Designing a nanobody against a bacterial TPM domain

A valine stands out among alanines, a glycine and serines on one helical face of our target, a bacterial TPM domain-containing protein. Charged residues lie around this patch. All structures and outcomes here come from computation, and no affinity has been measured.

The target: MPEKLFSESDRGVIIAAIKAAERKTSGEIQVHIENHCSEDVMDRAAEVFETLKMHKTEERNAVLFYLAVEDHKFAVLGDIGINAVVPSDFWEKIKETMLFHFKKGEFTSGLSNAIEMSGKALQEHFPFENKGDINELPDEISFG

The starting nanobody: EVQLVESGGGLVQAGGSLRLSCVASGITIEDRLMAWYRQPPGNERDWVATIVDDSTDYADSVKGRFTVSRDNAKNTLYLQMNSLEPEDTATYYCWDARLNIWGQGTLVTVSS

Computed backbone of the complex, before any changes:
Amino acid sequence: MPEKLFSESDRGVIIAAIKAAERKTSGEIQVHIENHCSEDVMDRAAEVFETLKMHKTEERNAVLFYLAVEDHKFAVLGDIGINAVVPSDFWEKIKETMLFHFKKGEFTSGLSNAIEMSGKALQEHFPFENKGDINELPDEISFG
Amino acid sequence: EVQLVESGGGLVQAGGSLRLSCVASGITIEDRLMAWYRQPPGNERDWVATIVDDSTDYADSVKGRFTVSRDNAKNTLYLQMNSLEPEDTATYYCWDARLNIWGQGTLVTVSS
């Protein structure tokens, strides 16, 4: 049922944004969408991060966008590698952009902007090294 | 005031080609995440193509036939549509992700 809140077209746009961001960096971006989050949203996002094995990038530079759409909760979680190089207000600016759109029901725009912002930071600090062309994580949205 | 204005739609026979334009004002489109969508009569809007920086991606139904591009000097987004099929009949919309702004659309009708 989280899939019912995103049309096939919305999923296409989000996946395209992830692909574009990941082409230029060794970092990985994942989106996880579920209906409900009955616990602290950061605790749930951390659990999802581990379940998806996102801590296993060589440079600890994965980024998770977590949404519990029916509970109106969301979280952004960067691994320690990207956290070490971004400005101190970086994640707050991303969350502000997401919230601006989410309050208006504009989930595709909010996610697309957040992915683009994260992708630019990943490209700046973890540029693609041209060591093989195979993406380590799927270019798919994860649903709970 | 930010505006996106599509043009170039019309009636074309199956197998034909058409190029749509989306002229932006109030923003500079360079490097922005932008997309083309289409809405067939009586249906929801469907994603067609996305461009961000130099990266492009396409819906499976249009891969190999459609090409999205932009001309930063003219602040214009393009959709080149080749090998058109009746199923491509729709109103085509330009979209900017950052502001969630849509154009008014341009109608493409593909006849047999």
């Amino acid at each position: 049922m989280p899939e019912k809140l995103f049309s096939e077209s919305d999923r296409g746009v989000i996946i395209a944004a992830i692909k574009a961001a990941e082409r230029k960096t060794s970092g990985e971006i994942q989106v996880h969408i579920e209906n409900h989050c009955s616990e602290d949203v950061m605790d749930r996002a951390a659990e999802v991060f581990e379940t998806l094995k996102m801590h296993k990038t060589e440079e600890r530079n994965a980024v998770l966008f977590y949404l519990a759409v029916e509970d109106h909760k969301f979280a952004v979680l960067g691994d320690i590698g990207i956290n070490a190089v971004v400005p101190s207000d970086f994640w707050e600016k991303i969350k502000e952009t997401m919230l601006f759109h989410f309050k208006k029901g504009e989930f595709t725009s909010g996610l697309s902007n957040a992915i683009e912002m994260s992708g630019k930071a990943l490209q700046e600090h973890f540029p693609f090294e041209n060591k093989g062309d195979i993406n380590e994580l799927p270019d798919e949205i994860s649903f709970g | 005031e930010v505006q996106l204005v599509e043009s170039g739609g019309g009636l074309v026979q199956a197998g034909g080609s058409l190029r749509l334009s989306c002229v932006a004002s109030g923003i500079t489109i360079e490097d922005r995440l932008m997309a083309w969508y289409r809405q067939p009569p009586g249906n929801e809007r469907d994603w067609v193509a996305t461009i961000v920086d130099d990266s492009t991606d396409y819906a499976d139904s249009v891969k190999g036939r459609f090409t999205v591009s932009r001309d930063n000097a003219k602040n214009t987004l393009y959709l080149q549509m080749n090998s058109l099929e009746p199923e491509d009949t729709a109103t085509y919309y330009c979209w900017d992700a950052r502001l969630n702004i849509w154009g008014q659309g341009t109608l493409v009708t593909v006849s047999s």

Numbering runs sequentially along each chain, not by an antibody scheme. Every variant edits the baseline, meaning the best nanobody so far.

1. Binder L33 rests against target A17, binder S55 meets target A20 and hydrogen-bonds to R23, and binder D57 touches target A16 and pairs with K19. Is binding better after L33K, S55Q and D57M, or not? It is predicted to be far worse, with no reliable placement on the target. A buried lysine or the lost salt bridge could be responsible, but we cannot separate the edits.

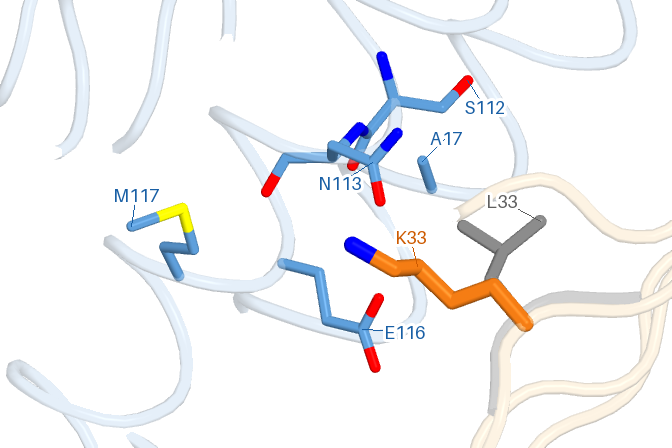
L33K is overlaid on the baseline pose near target A17, N113 and E116, with the old side chain gray, the new one orange and target residues blue. The close-ups each come from a single predicted structure, whose polar contacts are dashed; the discussion ignores those that don't recur across predictions.

2. Binder V52, in CDR2, grazes target A20 and E116. Would V52D help or hurt the interaction? Hurt, badly, in the prediction, and no convincing complex forms. The new carboxylate probably sits poorly beside an alanine and another acid.

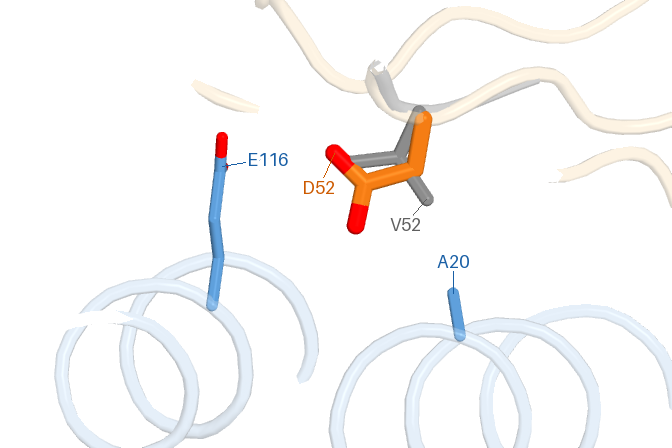
V52D is overlaid on the baseline pose beside target A20 and E116.

3. Binder S55 lies against target A20 and R23, hydrogen-bonding to the arginine. Is S55V alone a gain, a loss or a wash? A predicted gain, and it joins the baseline. Valine keeps both neighbours without the hydrogen bond, and may better suit the alanine and the arginine's hydrocarbon stem. Elsewhere, a backbone hydrogen bond forms between binder R98 and target N113, while one between binder R45 and target S9 disappears.

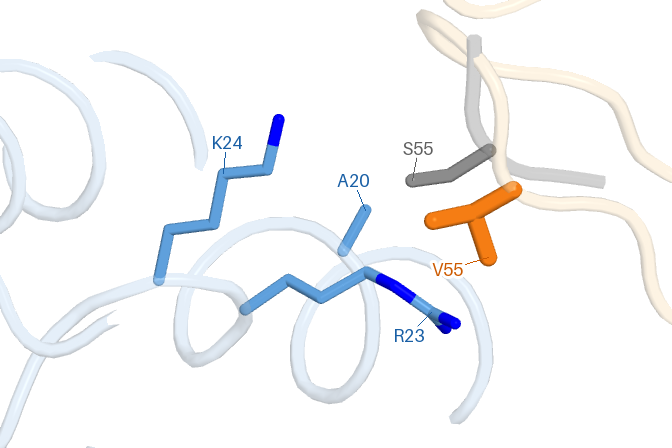
S55V is shown with target A20, R23 and K24.

4. Binder T50 touches target A16, binder W95 covers target V13 and S109, and binder A97 makes a backbone hydrogen bond with that serine. Could T50F, W95F and A97N together weaken the interaction? Yes, they are expected to weaken it greatly. The model finds no dependable arrangement, and no single edit can take the blame.

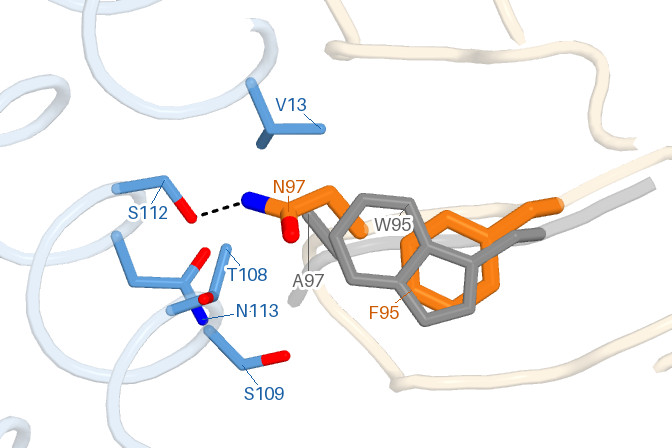
A97N and W95F appear with target V13, T108, S109 and N113.

5. Binder T50 sits against the methyl group of target A16. Is binding better after T50Y, or not? It is computed to be far worse. The nanobody's position becomes uncertain, plausibly because an aromatic ring cannot fit so close to the helix.

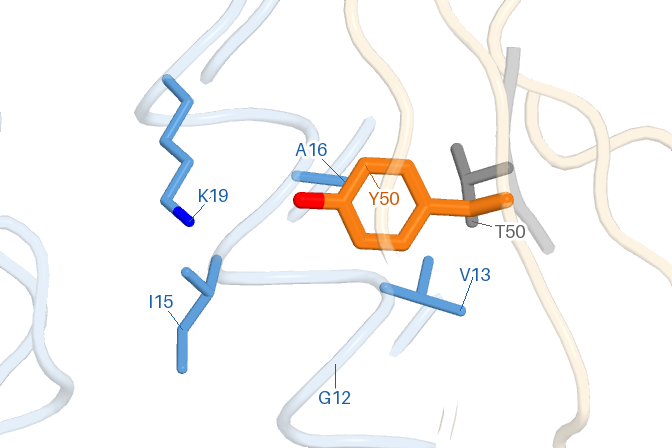
T50Y is shown with target G12, V13 and A16.

6. Binder W95, in CDR3, leans on target V13 and S109. Would W95G help or hurt? Hurt, by a wide predicted margin, leaving no trustworthy bound structure. Glycine removes the whole indole, and presumably the nonpolar cover for the target's valine.

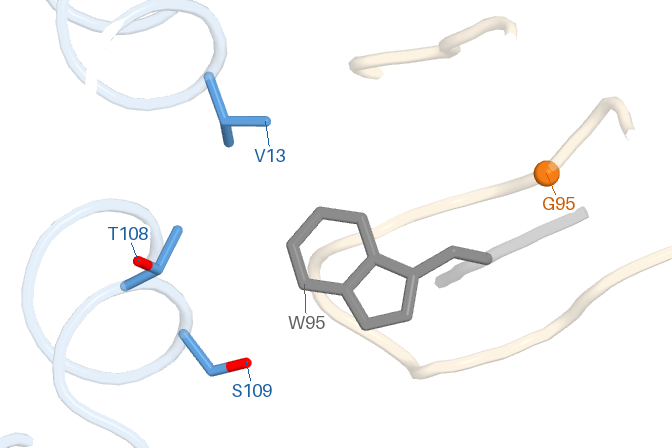
W95G appears beside target V13, T108 and S109.

7. Binder N100 touches and hydrogen-bonds to target E106 and S109. A quick check on N100K: gain, loss or wash? A large predicted loss, with no settled binding mode. Lysine might seem a natural partner for the glutamate, but it may be too long for this spot.

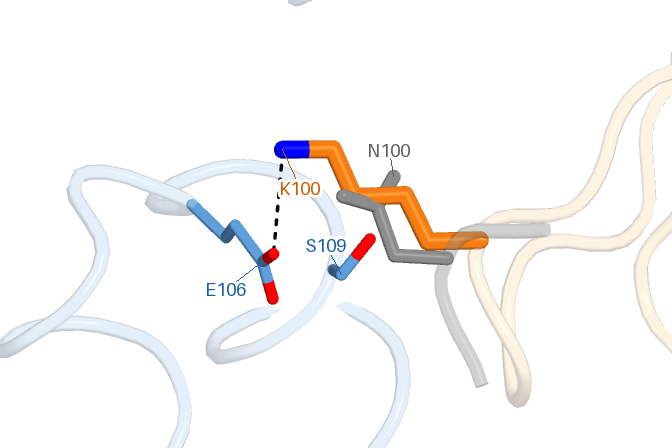
N100K is shown with target E106 and S109.

8. Return to binder T50 and its contact with target A16. Could T50E weaken the interaction? Yes, severely, according to the model, which cannot place the nanobody with confidence. Glutamate and tyrosine are both larger than threonine, so crowding may explain both results, with buried charge a possible extra cost here.

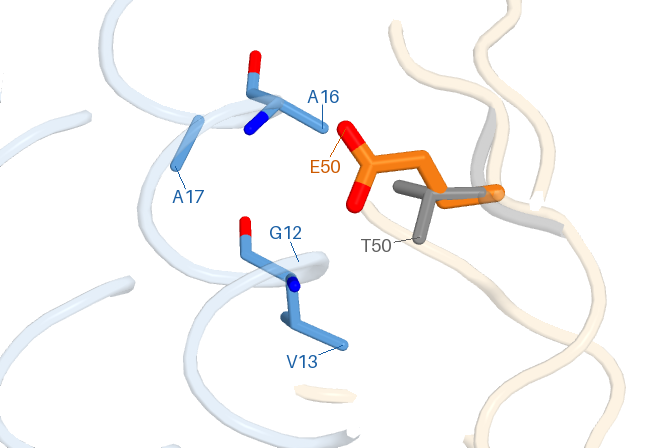
T50E is overlaid on the baseline pose near target V13, A16 and A17.

9. Binder V52 contacts target A20, and binder A97 has its backbone bond with target S109. Binder R98 bonds to target N113 and pairs with E116, though the target's positive K120 is close. Is binding better after V52W, A97T and R98F, or not? Far worse is the prediction, and no credible complex emerges. Added bulk and the missing salt bridge are both suspects.

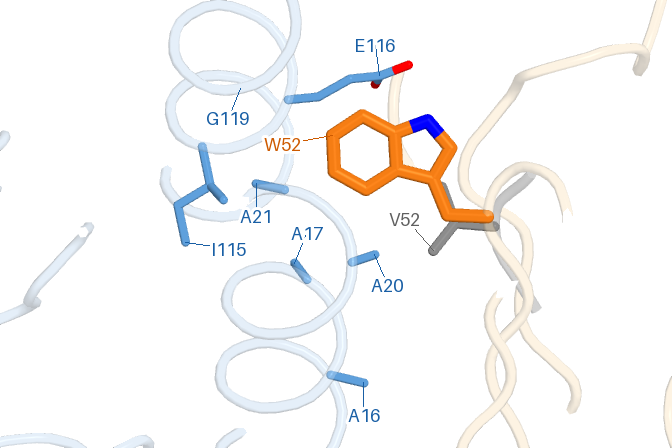
V52W appears among target A16, A17, A20 and E116.

10. Binder A97 meets target S109 through a backbone hydrogen bond. Would A97N alone help or hurt? It is predicted to hurt greatly. Asparagine bonds to target N113 instead, while binder R98 loses its backbone bond to that residue. Binder W95 also leaves target S109, and binder Y37 loses a hydrogen bond to target D10. The larger side chain seems to unsettle the surrounding fit.

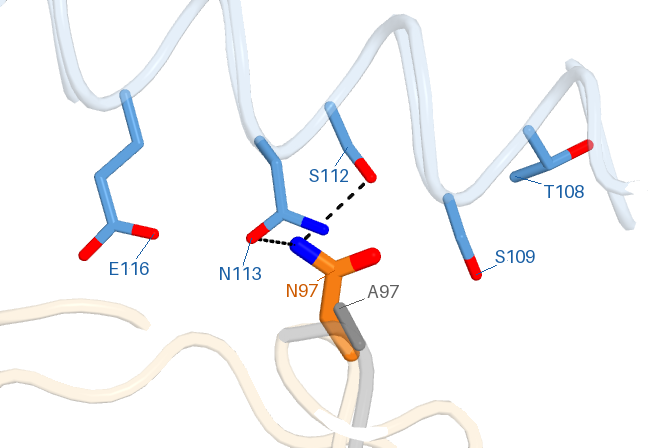
A97N is shown with target S109, S112 and N113.

11. Binder N100 still hydrogen-bonds to target E106 and S109. What about N100S: gain, loss or wash? A large computed gain, so the baseline now carries S55V and N100S. Serine keeps the bond to target S109 and touches E106 without bonding to it, while binder L33 now reaches target V13. A shorter side chain may let the surfaces settle closer, which would also fit the lysine result.

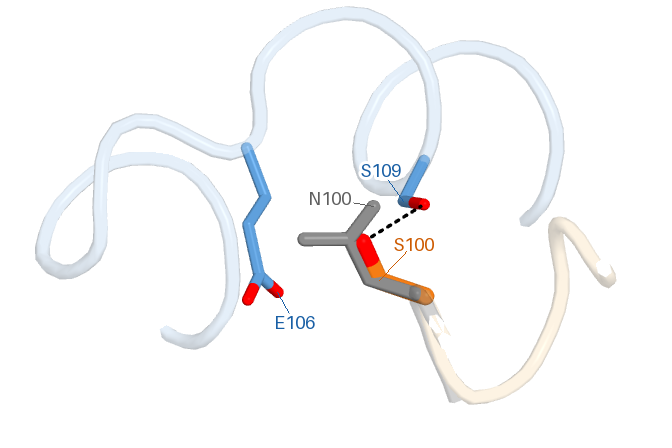
N100S appears beside target E106 and S109.

12. Binder T28 has no lasting target contact, binder D57 now only brushes target I15, A16 and K19, and binder A97 keeps its backbone bond with target S109. Could T28I, D57E and A97S weaken the interaction? Unlikely; they are predicted to strengthen it, and all three enter the baseline. Binder I28 stays unengaged, binder S97 preserves the backbone bond, and binder E57 lies along target A16 and K19, forming a salt bridge with the lysine. Glutamate's longer reach is a tempting explanation, but that edit is not isolated.

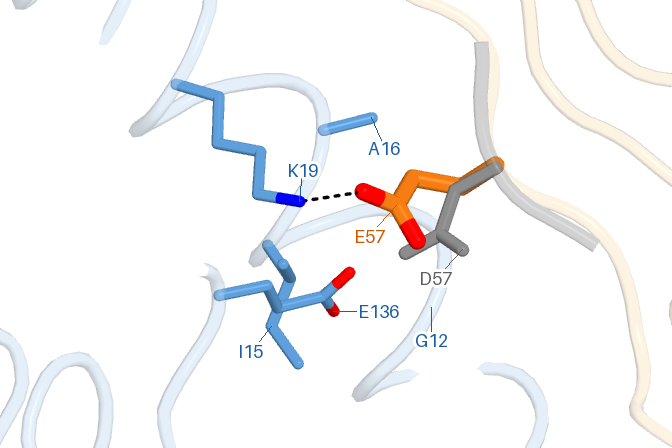
D57E is shown with target I15, A16 and K19.

13. Binder S97 now holds the backbone bond with target S109. Is binding better after S97D, or not? No, it is modelled as worse. Aspartate hydrogen-bonds to target S109 and S112, and binder Y37 gains a bond to target S9. However, binder W47 and R98 lose their backbone bonds to target S9 and N113 respectively, and binder V55 leaves target R23. Accommodating the acid apparently shifts the wider interface.

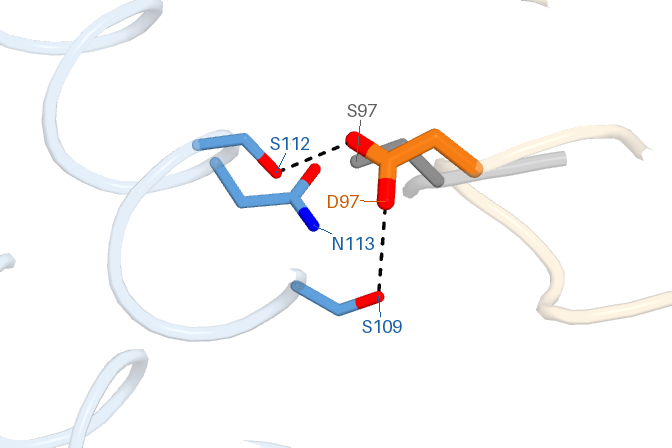
S97D appears with target S109, S112 and N113.

14. Binder T56 makes no consistent contact with the target. Would T56I help or hurt? Neither, really: predicted binding is about the same, and the baseline keeps threonine. Isoleucine finds no partner either, probably because this side chain points away from the target.

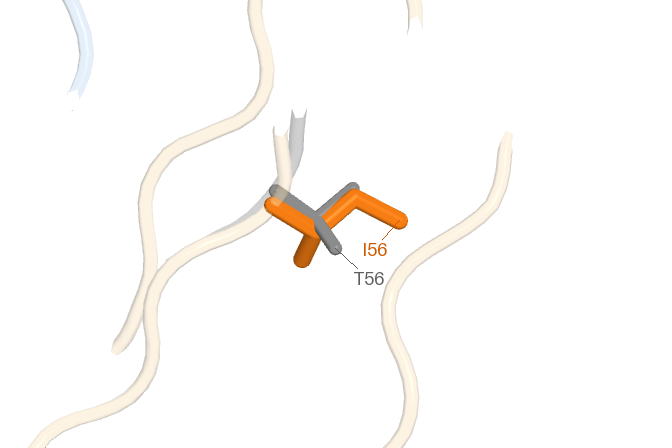
T56I is shown with no target residue near enough to draw.

15. Consider binder S97 again, with its backbone bond to target S109. Is S97F a gain, a loss or a wash? A heavy loss in the prediction. The ring contacts target V13 and S109, and the backbone bond moves to target N113. Binder T50 slides from target A16 to V13, binder L33 leaves target A17, and binder W47 loses its bond to target S9. Although binder E57 and S100 pick up contacts, the bulk seems to push the nanobody out of register.

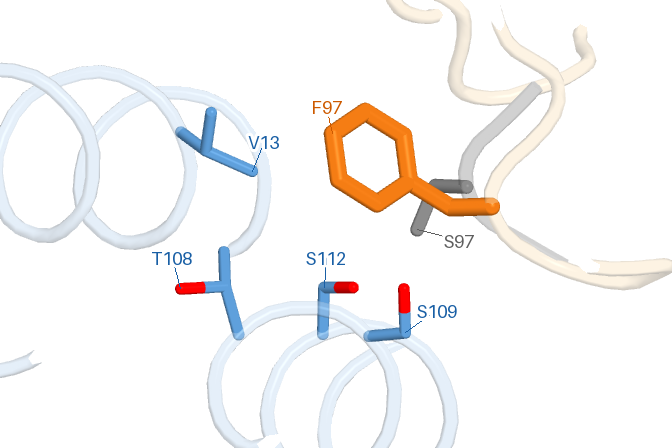
S97F appears with target V13, T108, S109 and S112.

16. In this baseline, binder W95 rests on target V13 and T108. Could W95N weaken the interaction? Yes, the expected weakening is large. Asparagine makes no stable contact, binder W47 loses its backbone bond to target S9, and binder E57 no longer lies snugly against target K19. As with glycine, the likely problem is the missing broad nonpolar surface.

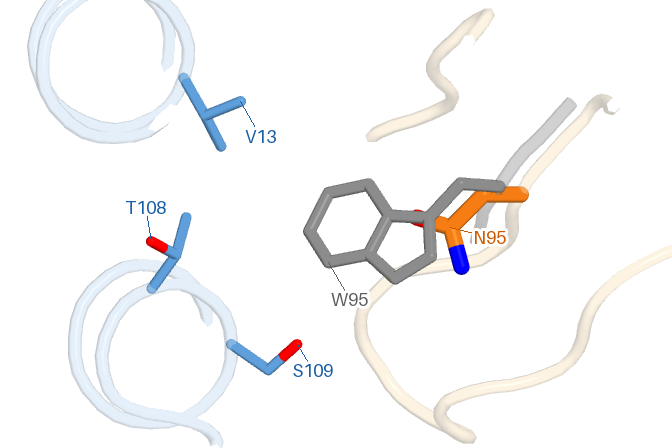
W95N is shown with target V13, T108 and S109.

17. Binder V52 touches target A16 and A20, binder E57 meets target A16 and pairs with K19, and binder S100 touches target E106 and bonds to S109. Is binding better after V52I, E57D and S100N, or not? It is predicted to be far worse. Isoleucine contacts target A20 and E116, aspartate keeps the salt bridge with less packing, and asparagine regains its bond to target E106. Binder V55 loses touch with target A16 and K19. Undoing N100S plausibly contributes, though the other edits may too.

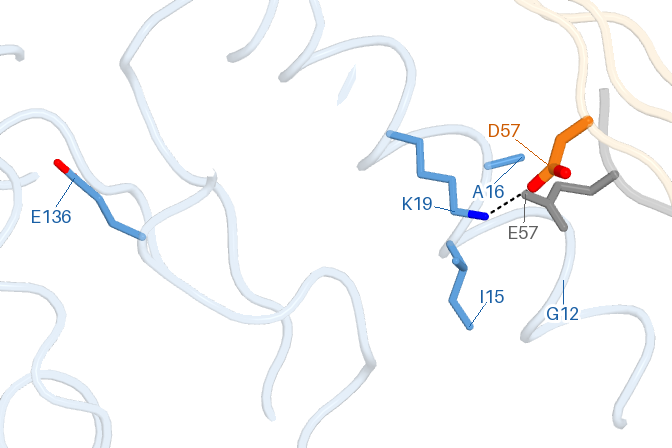
E57D appears with target I15, A16 and K19.

The best design overall is variant 12, which carries T28I, S55V, D57E, A97S and N100S and is predicted to bind far better than the starting nanobody.

Its sequence: EVQLVESGGGLVQAGGSLRLSCVASGIIIEDRLMAWYRQPPGNERDWVATIVDDVTEYADSVKGRFTVSRDNAKNTLYLQMNSLEPEDTATYYCWDSRLSIWGQGTLVTVSS

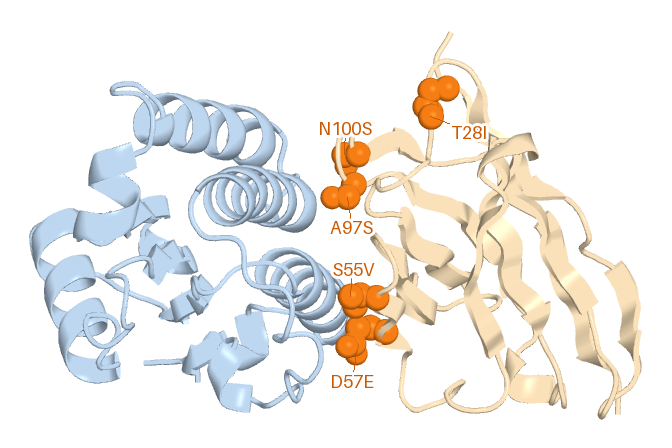
The whole final complex shows the target in pale blue and the binder in pale orange, with side chains that differ from the start as orange spheres.

So what does this target want? The predictions favor a close nonpolar fit over target V13, A16, A17 and A20, supplied by binder L33, W47, T50, V52, V55 and W95. On the binder, they favor a large aromatic at 95, compact uncharged residues at 50 and 52, and valine over serine at 55.

Beside target S109, they favor small binder residues: alanine or serine at 97, and serine at 100. At the rim, the modelled salt bridges join binder D54, E57 and R98 to target R23, K19 and E116 respectively, although no variant tests any of these alone.

The binder edits to avoid, by these predictions, are those that enlarge 50, 97 or 100, put an acid at 52, or remove the ring at 95. An extra hydrogen bond is a poor trade here when it disturbs the surrounding fit.